# Reading a minibinder's interface with a threonyl-tRNA synthetase editing domain

The target, a bacterial threonyl-tRNA synthetase editing domain-containing protein: MARIYPHGTVRWVALPEMVKLYPVRIWSEMDGVRLWRQDPGMKMLMLHVSDFWYRSHCRNLETEEERQQEATVAGGAVLAWIHVEPHDLDDRVTAVRKAIKNLKWHARKVEVEQVVLHSFAHLAEQTAEPEASRSIIEEVGERLVSVGFQVHHTPWGYFNEFKMHVEGPGIAKVFKSF

The starting binder, a 68-residue minibinder: MKKIIDRENGVAMVKKGDISYLIVDRNMGKPVEDGKYEYLILAFDKDGRMIAQQNEVLTEEELEELFE

Folding the sequences together gives this model.
Amino acid sequence: MARIYPHGTVRWVALPEMVKLYPVRIWSEMDGVRLWRQDPGMKMLMLHVSDFWYRSHCRNLETEEERQQEATVAGGAVLAWIHVEPHDLDDRVTAVRKAIKNLKWHARKVEVEQVVLHSFAHLAEQTAEPEASRSIIEEVGERLVSVGFQVHHTPWGYFNEFKMHVEGPGIAKVFKSF
Amino acid sequence: MKKIIDRENGVAMVKKGDISYLIVDRNMGKPVEDGKYEYLILAFDKDGRMIAQQNEVLTEEELEELFE
């Protein structure tokens, strides 16, 4: 059962009874014996938002300088939640190319020219090193700018507050693993 | 069989009371245990503020019961 604490400065509340069931990862060479295995490749959740606001809440990475960033992205955008996995580093060129392909596809489908890139390490069980993840996401952003998109980045290395309106059609919400 | 998740896109949005839930099938329809799937669940209040995030390992029936 989900439990939600709606107020205060804490935005990330674990659901007590369900969180204690956090899976233990066991890797085995026996076919089908693993507790679970996600497909390799970058994971990306894409949301068509008509309204998006963010504010840095607190540092997630202590190496980041303390700073405050807050913005509203006016007009429609694709908000991309990107989880970079260690495997993506083995063929970075392909990972970046496929990320751009999917973002262009979704942006055209929902008729927007803005993309918001958000690093989000909760779509897979393994996560690339922070600097490698940042580097890939920045390259995706640079490539999207070069083909005519307006690109925004949420604050790197921060837990963030979000306010958004996700559009109603089914195509407004797409999850990809590539 | 209930159709909470759009298998083509791996995502659903479900409202229960004043809270909206975005549900992501992290494994795109592949079970992680016998009949169970791993979901990322994000929750938003009526004003669109994101107020919760949790990963859950559930059967489709258990997922549906959460949102009945």

The binder lays its strands and loops across target strands bearing L45, L47, W81, F162 to V166 and K173 to F175. Target loops add Q38, D39 and the stretch from F120 to E125.

Every structure here is computed, and so is each verdict on binding; nothing is measured. Each step makes substitutions in the binder and compares the result with the incumbent, the best design so far.

## R26K, E38K, F44H and R49K

Binder R26 hydrogen-bonds to target Q38, touches L123 and A124, and pairs with E125. Binder E38 lies near that same acid, F44 rests on target M164, and R49 pairs with target E161. Would a colleague be right to expect weaker binding from these substitutions?

Yes, the prediction is weaker. K38 now pairs with target E125, but positions 26 and 49 lose their salt bridges, and binder L42 leaves target W81 as the pose shifts. These losses may outweigh the gain, though no single substitution can be blamed.

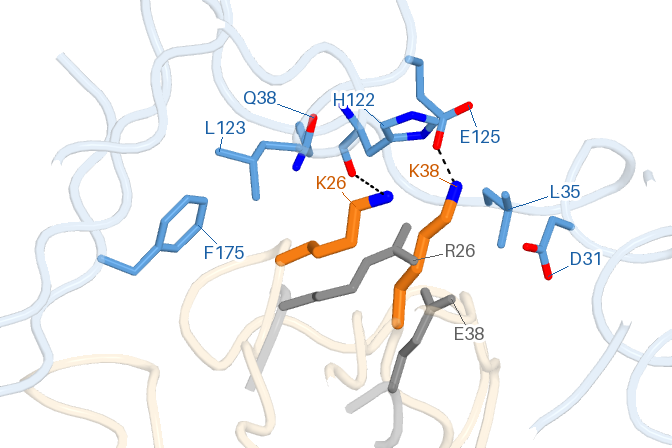
R26K and E38K near target Q38, H122, L123 and E125, with old side chains gray, new ones orange and target residues blue. The close-ups each come from a single predicted structure, whose polar contacts are dashed; the discussion ignores those that don't recur across predictions.

## D25L, M28Y, F44T and Q53N

Binder D25 grazes target F175, M28 lies against it, and F44 covers M164. Binder Q53 touches target W12 and F120 and hydrogen-bonds to H122. Is this variant worth making for tighter binding?

No, predicted binding is far worse, and the binder cannot be placed reliably. Shortening residues 44 and 53 could withdraw useful contacts, but that is conjecture.

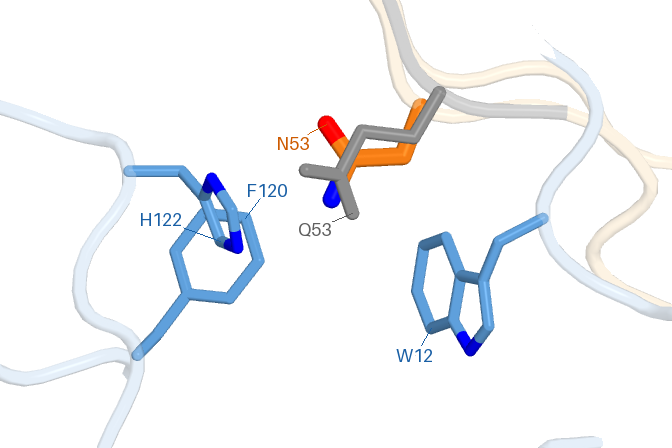
Q53N laid onto the incumbent's pose, beside target W12, F120 and H122.

## R26N

Binder R26, in a loop, reaches target Q38, L123, A124 and E125. Where should asparagine rank against it?

Far below, by prediction, with no trustworthy pose. This substitution stands alone, so position 26 matters. Asparagine may be too short to span these target loops.

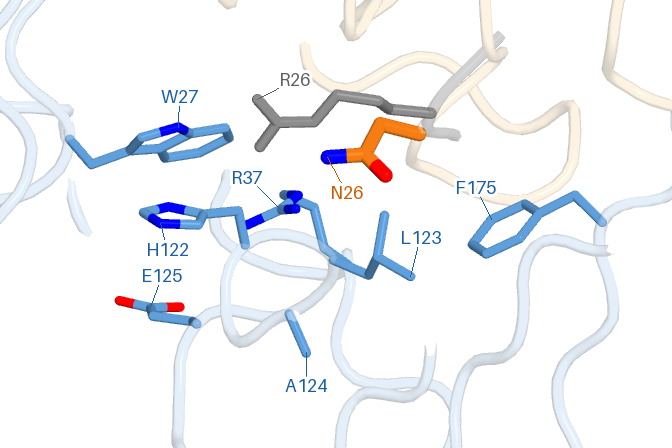
R26N beside target H122, L123, A124 and E125.

## L22F and E33V

Binder L22 sits on a strand against target L47 and K173, while E33 only brushes L35. Is the pair a stronger binder, a weaker one, or no change?

Much weaker, as modelled. F22 trades target L47 for V166, displacing binder M13 there, and the R26 salt bridge and L42 contact disappear. The ring plausibly crowds a space suited to leucine, although E33V may contribute.

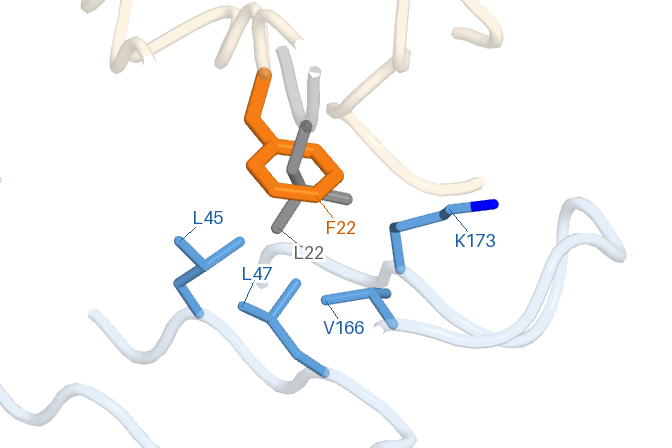
L22F among target L45, L47, V166 and K173.

## V24I, L40V, M50V and N55Q

Binder V24 contacts target L45 and F175, L40 contacts F120, and M50 contacts W12, W81 and F162. Binder N55 skims target H122. Suppose someone expects this variant to bind more poorly: do you agree?

The prediction agrees, by a wide margin. I24 adds target L123, V40 keeps F120, and V50 retains only F162. Three new beta-branched side chains may fit poorly together, since the pose moves, but their effects cannot be separated.

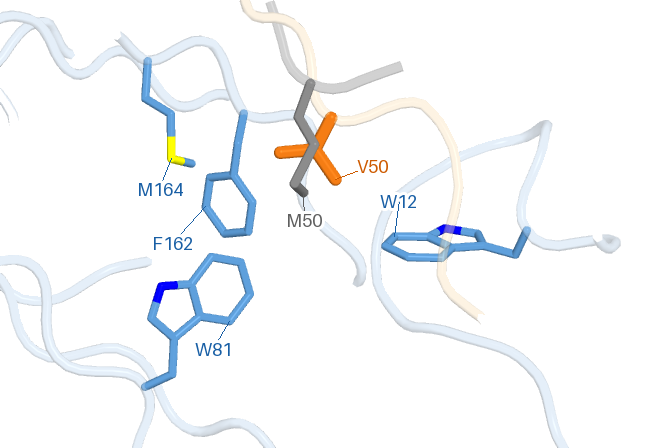
M50V beside target W12, W81, F162 and M164.

## N55Q and E68S

Binder N55 has only that glancing contact with target H122, and terminal E68 has no lasting partner. Would you synthesize this pair?

It is likely worthwhile: predicted binding improves, making this the incumbent. Neither new residue gains a contact. The pose shifts and binder R49 moves away from the like-charged target R55, which might help, but the contacts explain little.

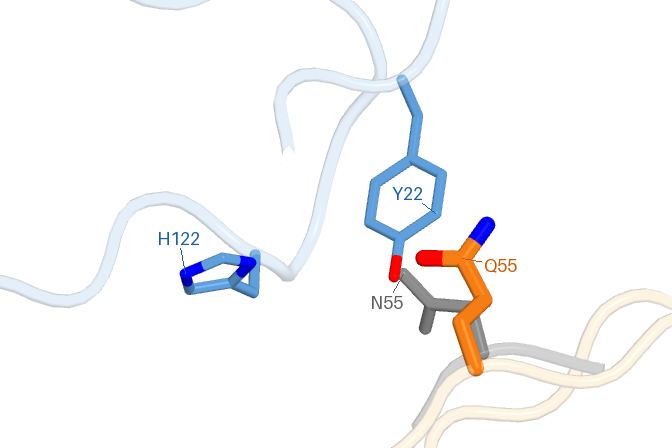
N55Q near target Y22 and H122.

## Q55D and L66F

Binder Q55 brushes target H122, and L66, in the binder's helix, makes no consistent contact. How does this variant rank?

Below the incumbent in predicted binding. Yet D55 gains a hydrogen bond to target R25, and F66 meets E17, M18 and L21. Binder R26 loses target A124, so the new contacts may draw the binder into a poorer position.

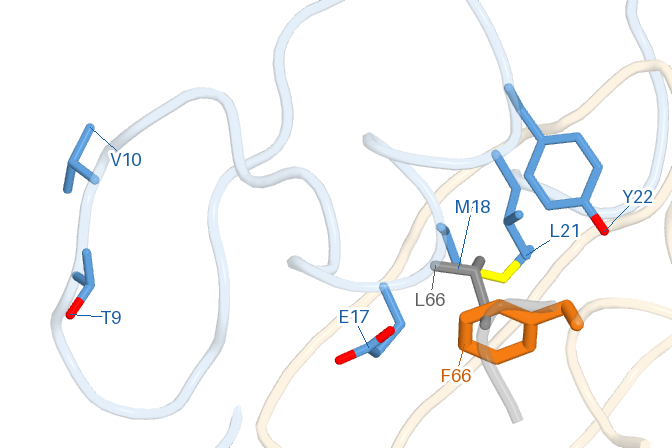
L66F near target E17, M18, L21 and Y22.

## V57F

Binder V57, on the fourth strand, has no regular target partner. Does phenylalanine make binding stronger, weaker or no different?

No different, by prediction, so valine stays. The ring reaches target W27, but this peripheral contact apparently adds little.

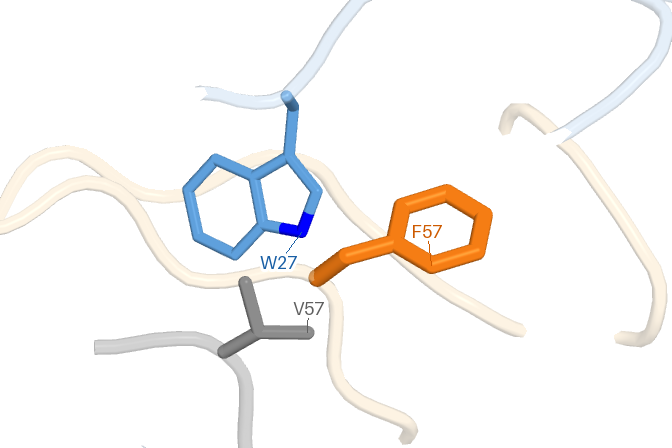
V57F beside target W27.

## D25E and F44M

Binder D25 grazes target F175, and F44 covers M164. Is it fair to suspect that this pair weakens binding?

No, computed binding is comparable, and the incumbent stands. Both contacts persist, and binder M50 also reaches target M164. A sizeable nonpolar side chain seems sufficient at 44, aromatic or not.

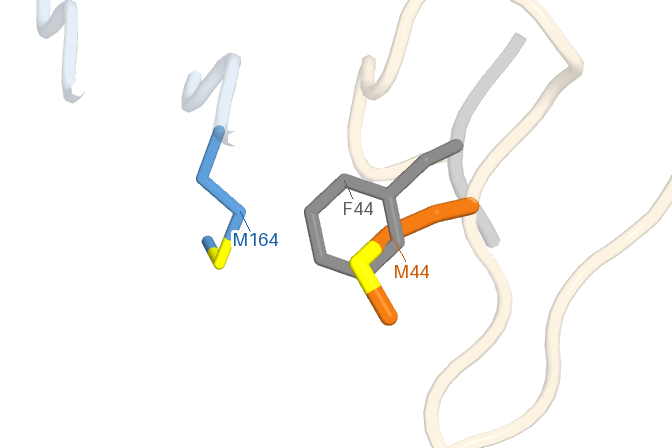
F44M against target M164.

## N9Q, V24A, E33D and E38D

Binder N9 shares a backbone hydrogen bond with target F175, and V24 nestles against L45 and F175. Binder E33 now pairs with target R25, while E38 lies near E125. Is this one worth making?

No, it is expected to bind far worse, and no dependable pose emerges. Alanine could leave a hydrophobic gap at 24, but the other substitutions remain suspects.

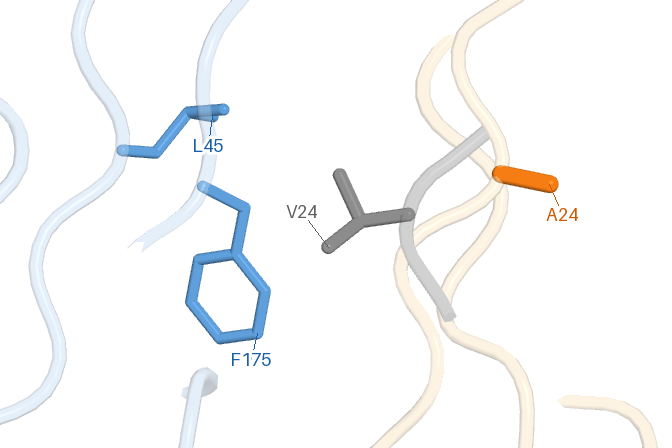
V24A laid onto the incumbent's pose, beside target L45 and F175.

## V32T

Binder V32, in a loop, now just skims target L35. Where would you rank threonine?

Above valine in the prediction, giving a new incumbent. T32 also just skims L35, while in the shifted pose binder R26 loses target A124 and R49 again approaches R55. A hydroxyl may suit this loop, but the contacts do not explain the gain.

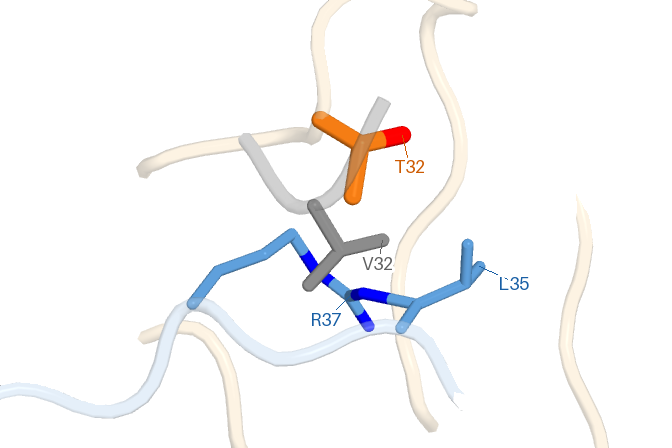
V32T near target L35 and R37.

## G10Y, A12G, M50L and L66K

Binder G10 scarcely meets target F175, and A12 and L66 have no steady partners. Binder M50 touches target W81 and F162, bonding to the latter's backbone. Stronger, weaker or unchanged?

Stronger, as computed, and all four substitutions carry forward. Y10 lies against target F175, while L50 keeps F162 but loses W81. Binder M28 gains target S177, and T32 gains W36. Added aromatic packing is an attractive explanation, though untested alone. Losing W81 from position 50 is evidently tolerable here, so it may not explain the M50V variant's decline.

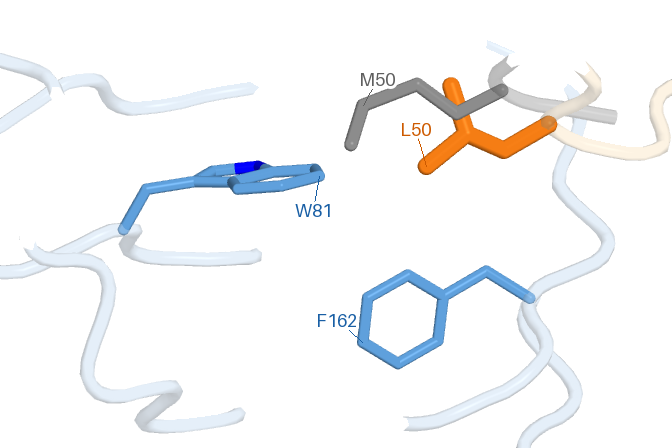
M50L beside target W81 and F162.

## K30E

Binder K30 forms a salt bridge with target D39. Is a colleague right that reversing the charge weakens binding?

No, predicted binding is similar, and lysine stays. E30 has no lasting contact, and binder R26 loses its bond to target Q38. The bridge probably contributes little, as is common near solvent.

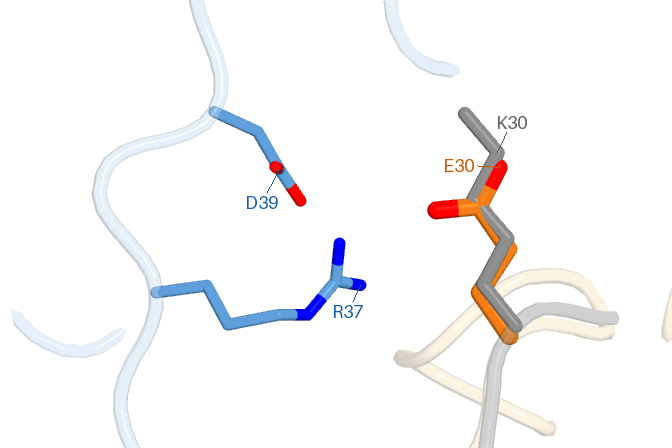
K30E near target R37 and D39.

## R26Q

Binder R26 now hydrogen-bonds to target Q38 and H122, touches L123 and pairs with E125. Is glutamine worth trying for tighter binding?

Probably not; modelled binding is unchanged, so arginine remains. Q26 loses the salt bridge but keeps both hydrogen bonds and touches target W36. Reach may matter more than charge, although asparagine and lysine were tried in an earlier design, lysine alongside other substitutions.

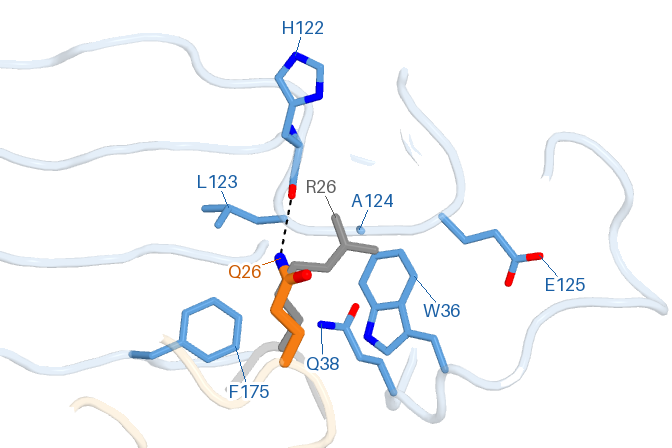
R26Q among target W36, Q38, H122 and E125.

## Y21F

Binder Y21, on the second strand, has no persistent target contact. How should phenylalanine rank?

Level with the incumbent in predicted binding, so tyrosine stays. The pose shifts, but F21 also finds no partner, suggesting that the hydroxyl is dispensable.

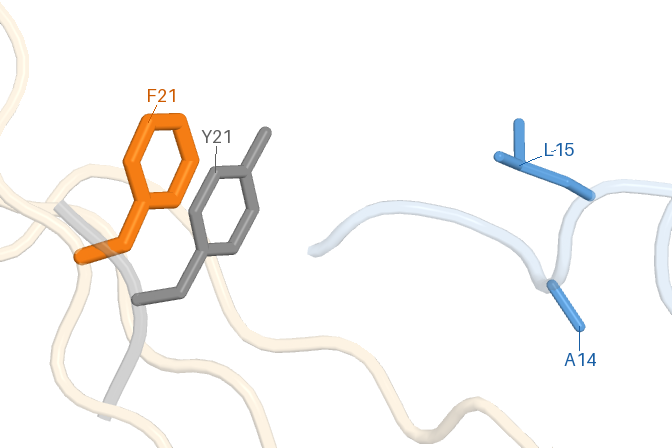
Y21F near target A14 and L15.

## What this target wants

The best design overall carries G10Y, A12G, V32T, M50L, N55Q, L66K and E68S: MKKIIDRENYVGMVKKGDISYLIVDRNMGKPTEDGKYEYLILAFDKDGRLIAQQQEVLTEEELEEKFS

Its interface is modelled with confidence, and its predicted binding is far better than the starting binder's.

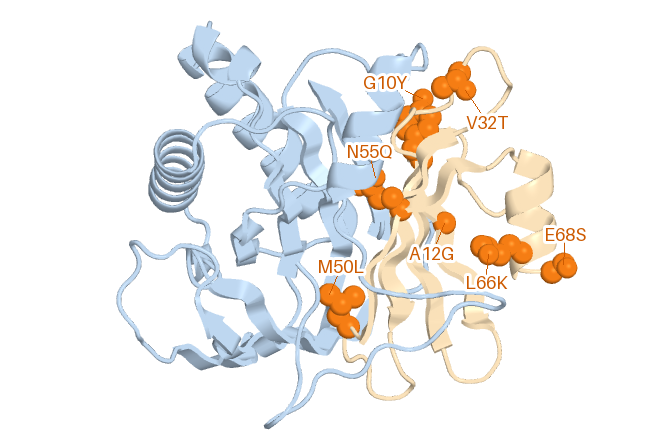
The final complex, with the target pale blue, the binder pale orange and side chains differing from the start as orange spheres.

The predictions favor hydrophobic coverage of the target's strands. Binder Y10, V11, V24 and M28 surround target F175, and L22 meets L47. Binder L42 covers target W81, L50 covers F162, and phenylalanine or methionine at 44 covers M164. Backbone hydrogen bonds join binder residues 9, 48 and 50 to target F175, M164 and F162.

Along the target's loops, the predictions favor a long hydrogen-bonding side chain at binder position 26, arginine or glutamine, and threonine over valine at 32. They discourage asparagine at 26 and, less certainly because other substitutions came along, an aromatic ring at 22 or resizing V24. Extra peripheral contacts from binder positions 57 and 66 bring no predicted benefit.